# Shaping a nanobody against an HD domain protein

The starting design is a 125-residue nanobody docked on a mostly helical patch of an HD domain protein from Bacteroidales.

Target: MLGNQEKSIVQCAAALACQLHRGQVDKAGVDYFTGHLTTVAKMGSTWQEQIIGYLHDASEDTPNSVEQVLNLLDEKLESLLSDSDREEFTVALRLLNHHLAPDRETYIQRIKRNALAKAVKMHDLTHNMDLSRLPNPTRKDYERVKRYKKEYDYLSKL

Starting binder: QVQLVESGGGVVQTGDSLMLSCTVSGHEAEFGTMGWFRQTPRKQREFVAAILLLLNKIIYGNSVKGRFTVSRDNAKNMVYLRMNSLKPEDTAVYFCAVSWSVLFPLLKEEGWKYWGQGTQVTVSS

Structure prediction before any mutation:
Amino acid sequence: MLGNQEKSIVQCAAALACQLHRGQVDKAGVDYFTGHLTTVAKMGSTWQEQIIGYLHDASEDTPNSVEQVLNLLDEKLESLLSDSDREEFTVALRLLNHHLAPDRETYIQRIKRNALAKAVKMHDLTHNMDLSRLPNPTRKDYERVKRYKKEYDYLSKL
Amino acid sequence: QVQLVESGGGVVQTGDSLMLSCTVSGHEAEFGTMGWFRQTPRKQREFVAAILLLLNKIIYGNSVKGRFTVSRDNAKNMVYLRMNSLKPEDTAVYFCAVSWSVLFPLLKEEGWKYWGQGTQVTVSS
């Protein structure tokens, strides 16, 4: 169960994600914050997983670097994020931005080595593999889920 | 197009075991959640068990947990429900079902897309 301070930080991350992704929709036209980001965050078992769940696409899908995202989070916080928590979040968010890796295989391999990034990526893959979100899945959708299943299984191994 | 055919139902006595089978066809079946529901004449279908294939997870309904086991034979595209320590309360028509969802409430029938015809299980006192 989250303490009051941890709940406050998670709420600030949610508010930031809502602001940064305003107007964005997923492949099915569902609001990106209330749909995908909130779903991924709520799969988190720790406050860190929930924060990173809300923010995992911010530097990938908005014109903000990981550093800028965390500066914006700090502005919403009344100086609650410790240096070690900020470093942990920086590492996880950089790993989760696929543009910072040379290819998809390397992206997933690097994520596997970091427990926080791995947990969030597995939640992300879980939501992205849910074909019920698509009214008429195509052959490309099934092939994409096959790739995600391979990545999920790789990440789930010790 | 997914098709499901249940088999293995019958009449047994309290305390017996029984195994139900579901043959699942259609190339899209591997992307789904596969499960079992049961129904008595005056009730909604009750969730029994499911295999979430994409997540490698198995979920059981509270009334059957510890007594029933669900499994899959990937090579034969079959899903099984082994029912141990059967009680008269387990008497029902058992349905195999498939859903493409991994996140919706699996305990309710509304989210399941494809259903078999059902097989009767009767547990005598």

Numbering is sequential along each chain, not by an antibody scheme. All structures and outcomes here are computed predictions, untested by experiment.

In the binder's CDR1, Glu28 rests on target Tyr142, and Phe31 against Leu131, Tyr142, Val145 and Lys146. CDR2 residues 53 to 56 cover the area around target Lys149, while CDR3 residues 100 to 103 gather around target Asp130 and reach Met43.

Each step alters the binder and is compared with the incumbent, the best design so far.

## Ser101 to Asp

How does this substitution alter the predicted interaction?

Result: It is greatly diminished. Ser101 in CDR3 hydrogen-bonds to target Asp130, whereas the variant has no reliable pose. Two neighboring carboxylates probably repel each other.

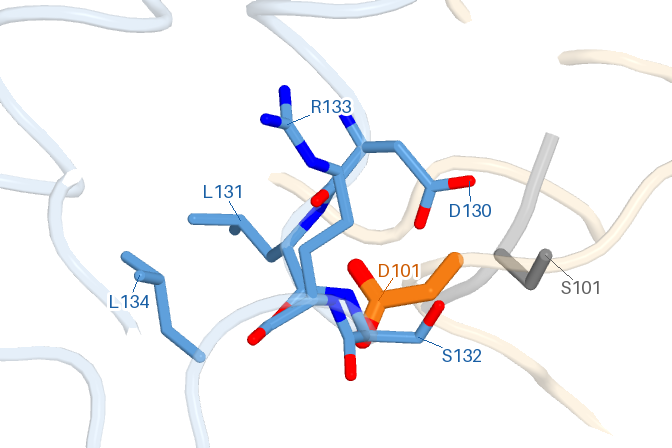
Ser101 to Asp, overlaid on the earlier pose near Asp130, with the old side chain gray, the new orange and target residues blue. Each close-up shows one of several predicted models, with close polar atoms joined by dashes; a bond that most other predictions lack is treated as absent in the text.

## Glu28 to Asp, Phe31 to His, Leu55 to Phe

Is this combination predicted to be beneficial, detrimental or neutral?

Result: Strongly detrimental. The original residues touch the target's Tyr142 patch and, through Leu55, Thr126 and Tyr152. The variant cannot be placed confidently, and no single substitution can be blamed.

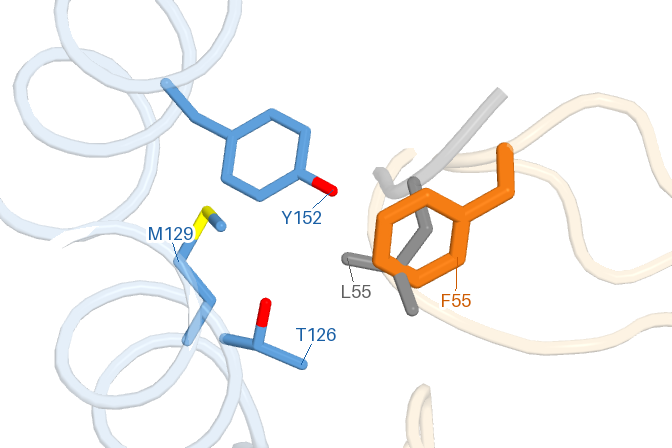
Leu55 to Phe, with target Thr126, Met129 and Tyr152.

## Gly32 to Ala

Would this variant be expected to bind less well than the incumbent?

Result: No, better, and it becomes the incumbent. Neither residue makes steady target contact, but binder Leu103 gains a backbone hydrogen bond to Asp130, while Trp100 stops packing against Ser132. Alanine may help indirectly by stiffening CDR1.

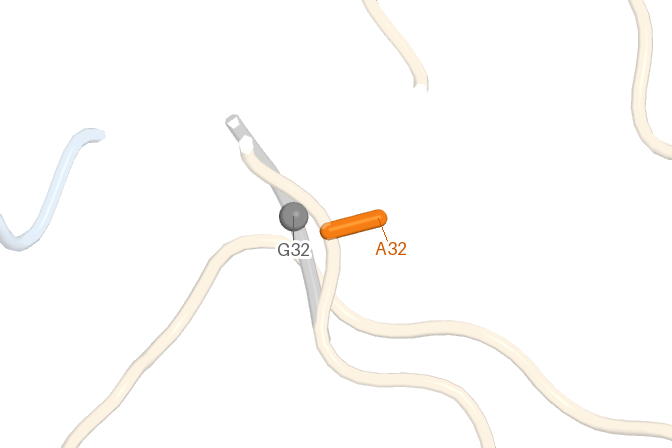
Gly32 to Ala, with no target residue close enough to draw.

## Leu53 to Gly

What happens to predicted affinity?

Result: It falls sharply. Leu53 bonds to target Lys149 through its backbone, which glycine also has, yet the pose becomes uncertain. The side chain may support the shape of CDR2.

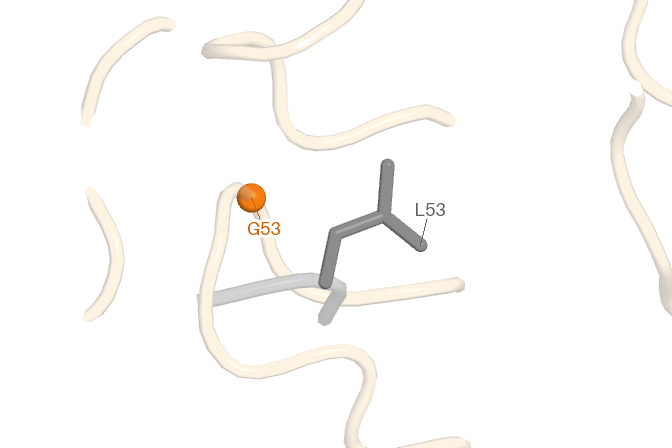
Leu53 to Gly, with no target residue within drawing range.

## Val102 to Leu

How does the modelled interaction change?

Result: It is enhanced, and Leu102 is kept. Like valine, it lies against target Thr126 and Asp130 and bonds to Asp130 through its backbone. It also reaches Met129, probably burying more nonpolar surface.

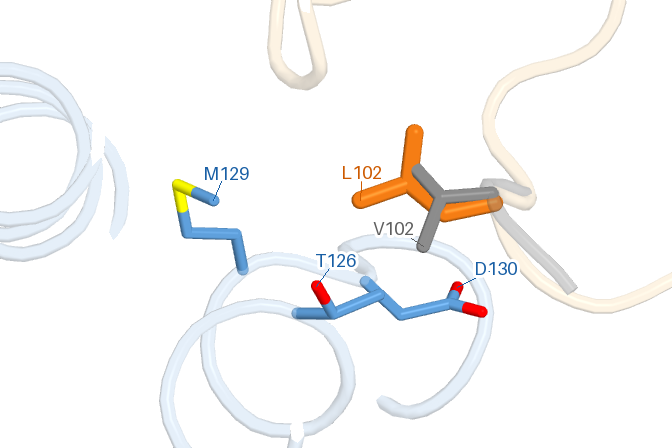
Val102 to Leu, with target Thr126, Met129 and Asp130.

## Ala29 to Leu

Does the prediction make this beneficial, detrimental or neutral?

Result: Strongly detrimental. Neither residue holds a target contact, but binder Glu28 leaves Tyr142, Leu53 loses its bond to Lys149, and Leu55 shifts from Thr126 to Met129. With these neighbors, the added bulk may displace the loops.

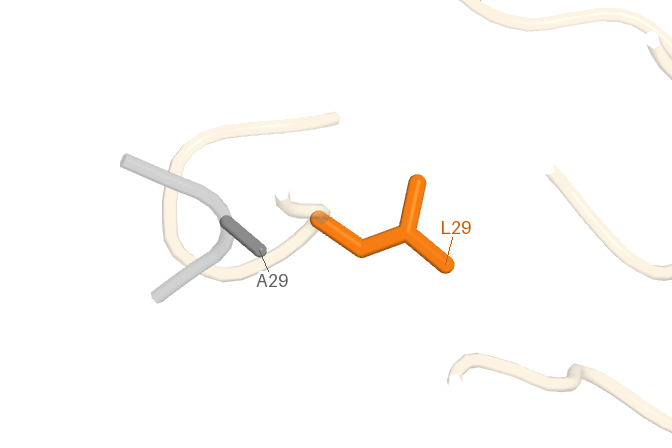
Ala29 to Leu, with no target residue near enough to show.

## Leu103 to Ile

Is weaker binding predicted for this variant?

Result: No, it is about the same, so the incumbent stays. Isoleucine, similar in size and character, preserves the packing against target Met43, Thr126 and His127 and the backbone bond to Asp130. Binder Trp100 regains its packing with Ser132.

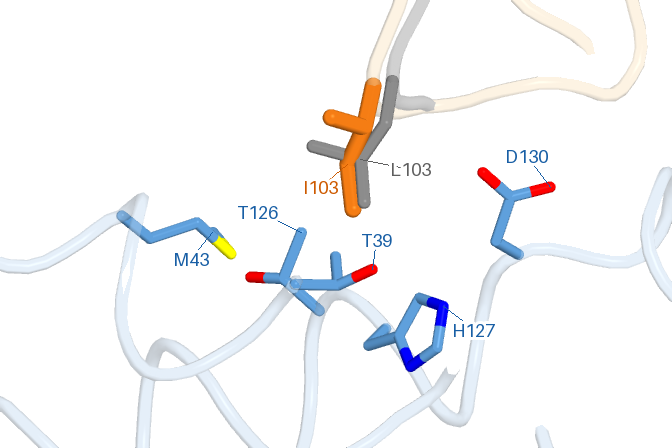
Leu103 to Ile, with target Met43, Thr126, His127 and Asp130.

## Leu55 to Tyr

What does this do to computed affinity?

Result: It drops steeply. Leu55 sits against target Thr126 and Tyr152, while tyrosine yields no dependable pose. Since the variant containing Phe55 also fares badly, an aromatic ring may not fit here.

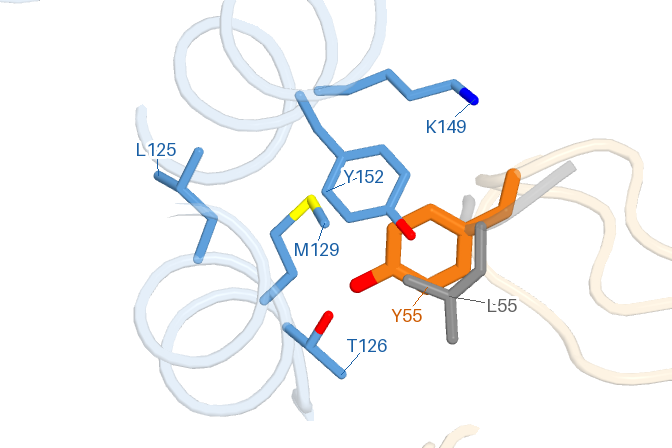
Leu55 to Tyr, overlaid on the earlier pose near target Thr126, Met129 and Tyr152.

## Leu102 to Glu

How is the predicted interaction affected?

Result: It is much diminished. Leucine's contacts with target Thr126, Met129 and Asp130 give way to an uncertain pose. Glutamate likely sacrifices nonpolar packing while bringing negative charge close to Asp130.

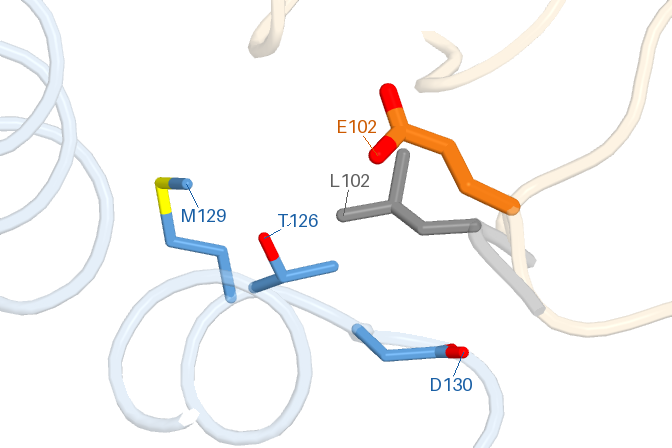
Leu102 to Glu, overlaid on the earlier pose near target Thr126, Met129 and Asp130.

## Phe31 to Met, Trp100 to His, Leu103 to Tyr

Which label fits the prediction: beneficial, detrimental or neutral?

Result: Highly detrimental. The changes affect Phe31's packing around target Tyr142, Trp100's backbone bond with Ser132, and Leu103's place by Met43. No trustworthy pose emerges, and their effects cannot be separated.

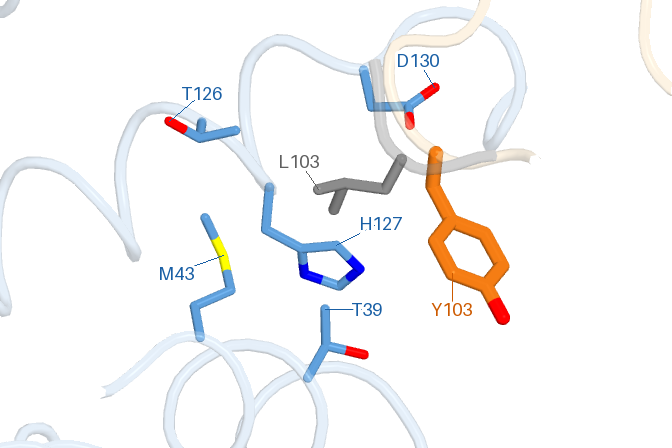
Leu103 to Tyr, overlaid on the earlier pose near target Met43, Thr126 and His127.

## Asn56 to Gly

Should this variant bind less well, by prediction?

Result: Yes, far less well. Asn56 hydrogen-bonds to target Lys149 and Asp153, while glycine holds no contact. Binder Leu53 also loses its Lys149 bond, and Leu55 and Leu102 leave Thr126, suggesting that the amide steadies the surrounding interface.

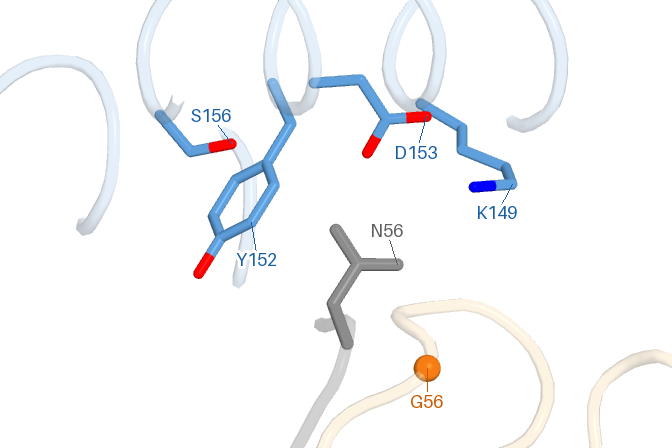
Asn56 to Gly, with target Lys149 and Asp153.

## Asn56 to Trp

What happens to modelled affinity here?

Result: It falls a long way. Tryptophan bonds to and lies against target Asp153, but the Lys149 bond goes, and binder Leu102 leaves Thr126. A compact amide seems better suited to this charged spot.

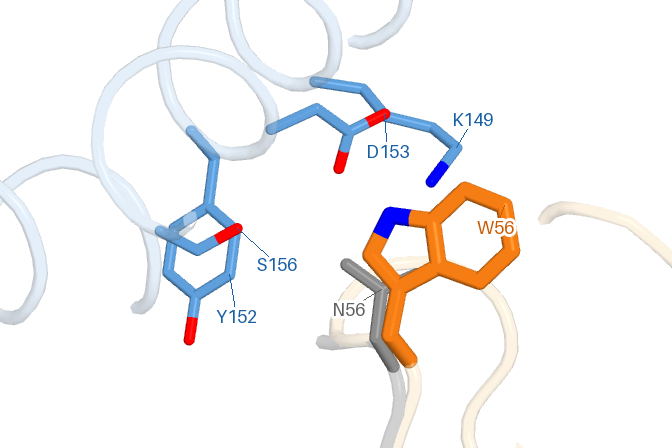
Asn56 to Trp, with target Lys149 and Asp153.

## Leu103 to Gly

How does this change the computed interaction?

Result: It is diminished. Glycine gives up target Met43, Thr126 and His127 and only grazes Asp130, to which neither it nor binder Ser101 now bonds. Trp100 gains packing with Leu131 and Ser132, apparently too little to replace the missing side chain.

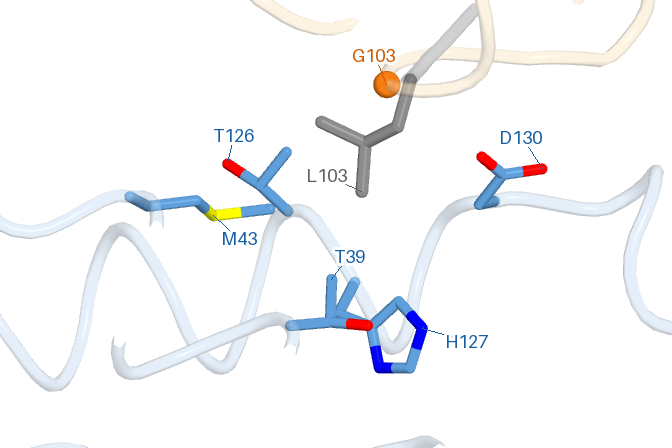
Leu103 to Gly, with target Met43, Thr126, His127 and Asp130.

## Glu30 to Trp

Is the expected effect beneficial, detrimental or neutral?

Result: Strongly detrimental. Glu30 merely brushes target Lys146. Tryptophan settles against Leu131 and Tyr142, while binder Glu28 loses Tyr142. The ring may crowd a patch that Phe31 already occupies.

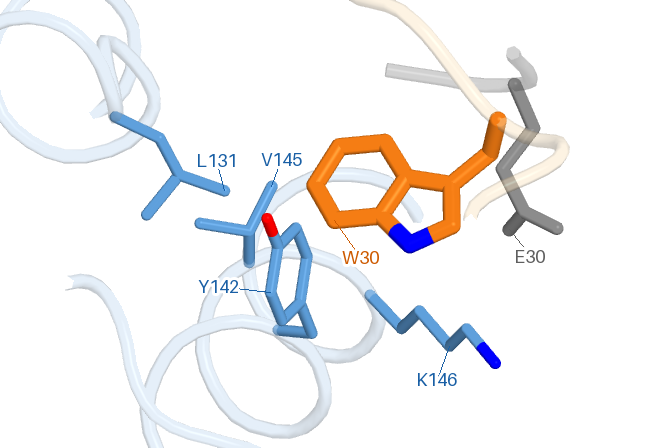
Glu30 to Trp, with target Leu131, Tyr142 and Lys146.

## Glu28 to Phe

Would predicted binding be weaker than the incumbent's?

Result: No, it is about equal, and the substitution is not kept. Phenylalanine rests on target Tyr142 as glutamate does, while binder Leu102 loses Thr126. This contact seems to depend little on charge.

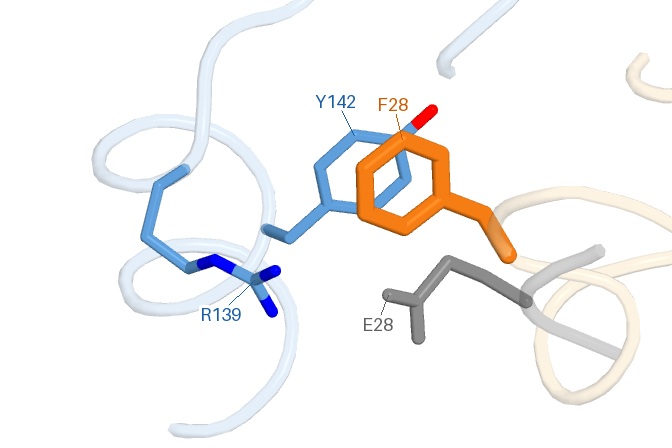
Glu28 to Phe, with target Arg139 and Tyr142.

## Glu28 to Gly, Ala29 to Leu, Leu103 to Thr

What happens to expected affinity with these together?

Result: It rises, making this the incumbent. Gly28 gives up target Tyr142, and Leu29 has no steady contact. Thr103 keeps Met43, trades Thr126 and His127 for Thr39, and hydrogen-bonds to Asp130, where leucine uses its backbone. Binder Trp100 gains packing with Leu131 and Ser132 and a backbone bond to Leu131, while Leu53 and Asn56 lose their Lys149 bonds.

No substitution earns the credit alone. Leu29 is harmful by itself, so its effect appears to depend on context, perhaps on the flexibility of Gly28.

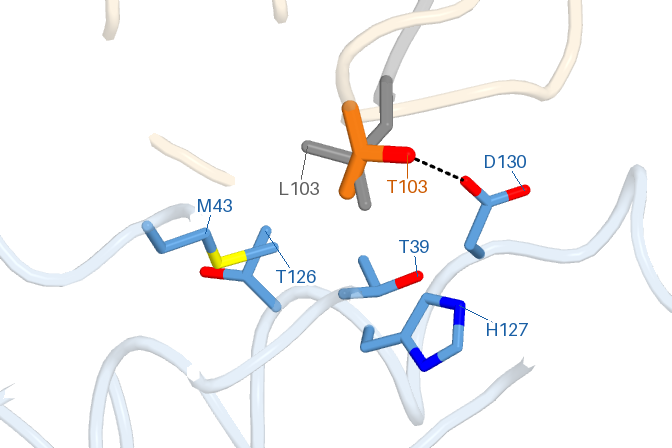
Leu103 to Thr, with target Thr39, Met43 and Asp130.

## Thr33 to Val, Leu107 to Arg, Lys108 to Arg

How do these alter the predicted interaction?

Result: It is greatly diminished. None of these CDR1 and CDR3 positions holds a target contact before or after. Binder Phe31 loses Val145 and Lys146, and Leu54 loses Val145, although Leu54 and Leu55 gain Met129 and Thr103 gains Thr126. The effect looks indirect, with no identifiable single cause.

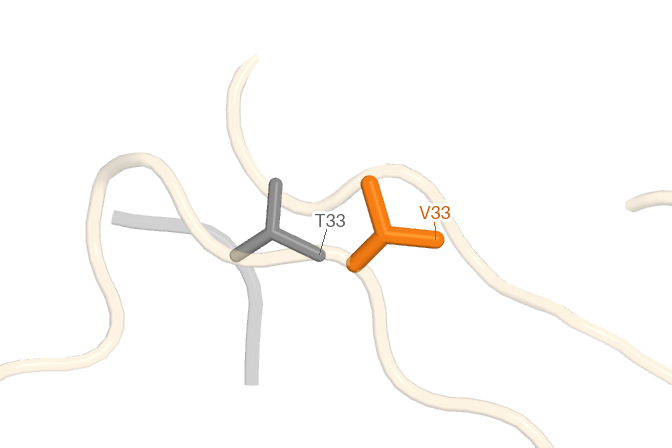
Thr33 to Val, with no target residue close enough to appear.

## The resulting design

The best design carries Gly28, Leu29, Ala32, Leu102 and Thr103. It has a confidently modelled interface and is predicted to bind far better than the start.

Final binder: QVQLVESGGGVVQTGDSLMLSCTVSGHGLEFATMGWFRQTPRKQREFVAAILLLLNKIIYGNSVKGRFTVSRDNAKNMVYLRMNSLKPEDTAVYFCAVSWSLTFPLLKEEGWKYWGQGTQVTVSS

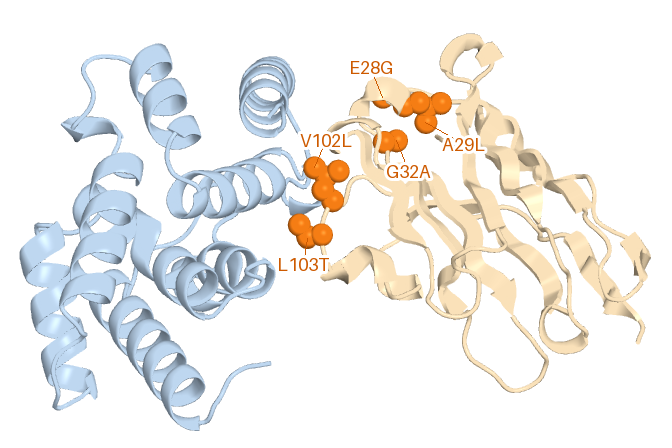
The final complex, with the target pale blue, the binder pale orange and the changed side chains as orange spheres.

## What does this target want from a binder?

The predictions favor a CDR3 built around target Asp130: neutral, hydrogen-bonding Ser101, nonpolar Leu102 reaching Met129, and a branched side chain at 103 against Met43 (leucine, isoleucine or, in the final combination, threonine). On either side, binder Trp100 meets Leu131 and Ser132, and Phe104 meets Thr39, Lys42 and Met43.

In CDR2, they favor leucine at 53, aliphatic Leu55 against target Thr126 and Tyr152, and the compact amide of Asn56 by Asp153, with Leu54 holding Val145 and Lys149. In CDR1, aromatic Phe31 covers the target's Tyr142 patch, alanine is preferred to glycine at 32, and position 28 is comparatively tolerant.

They disfavor acidic residues at binder positions 101 and 102, aromatic rings at 55, tryptophan at 30 or 56, and glycine at 53, 56 or 103. Loop residues that never touch the target also need care, since changing them can rearrange the modelled interface.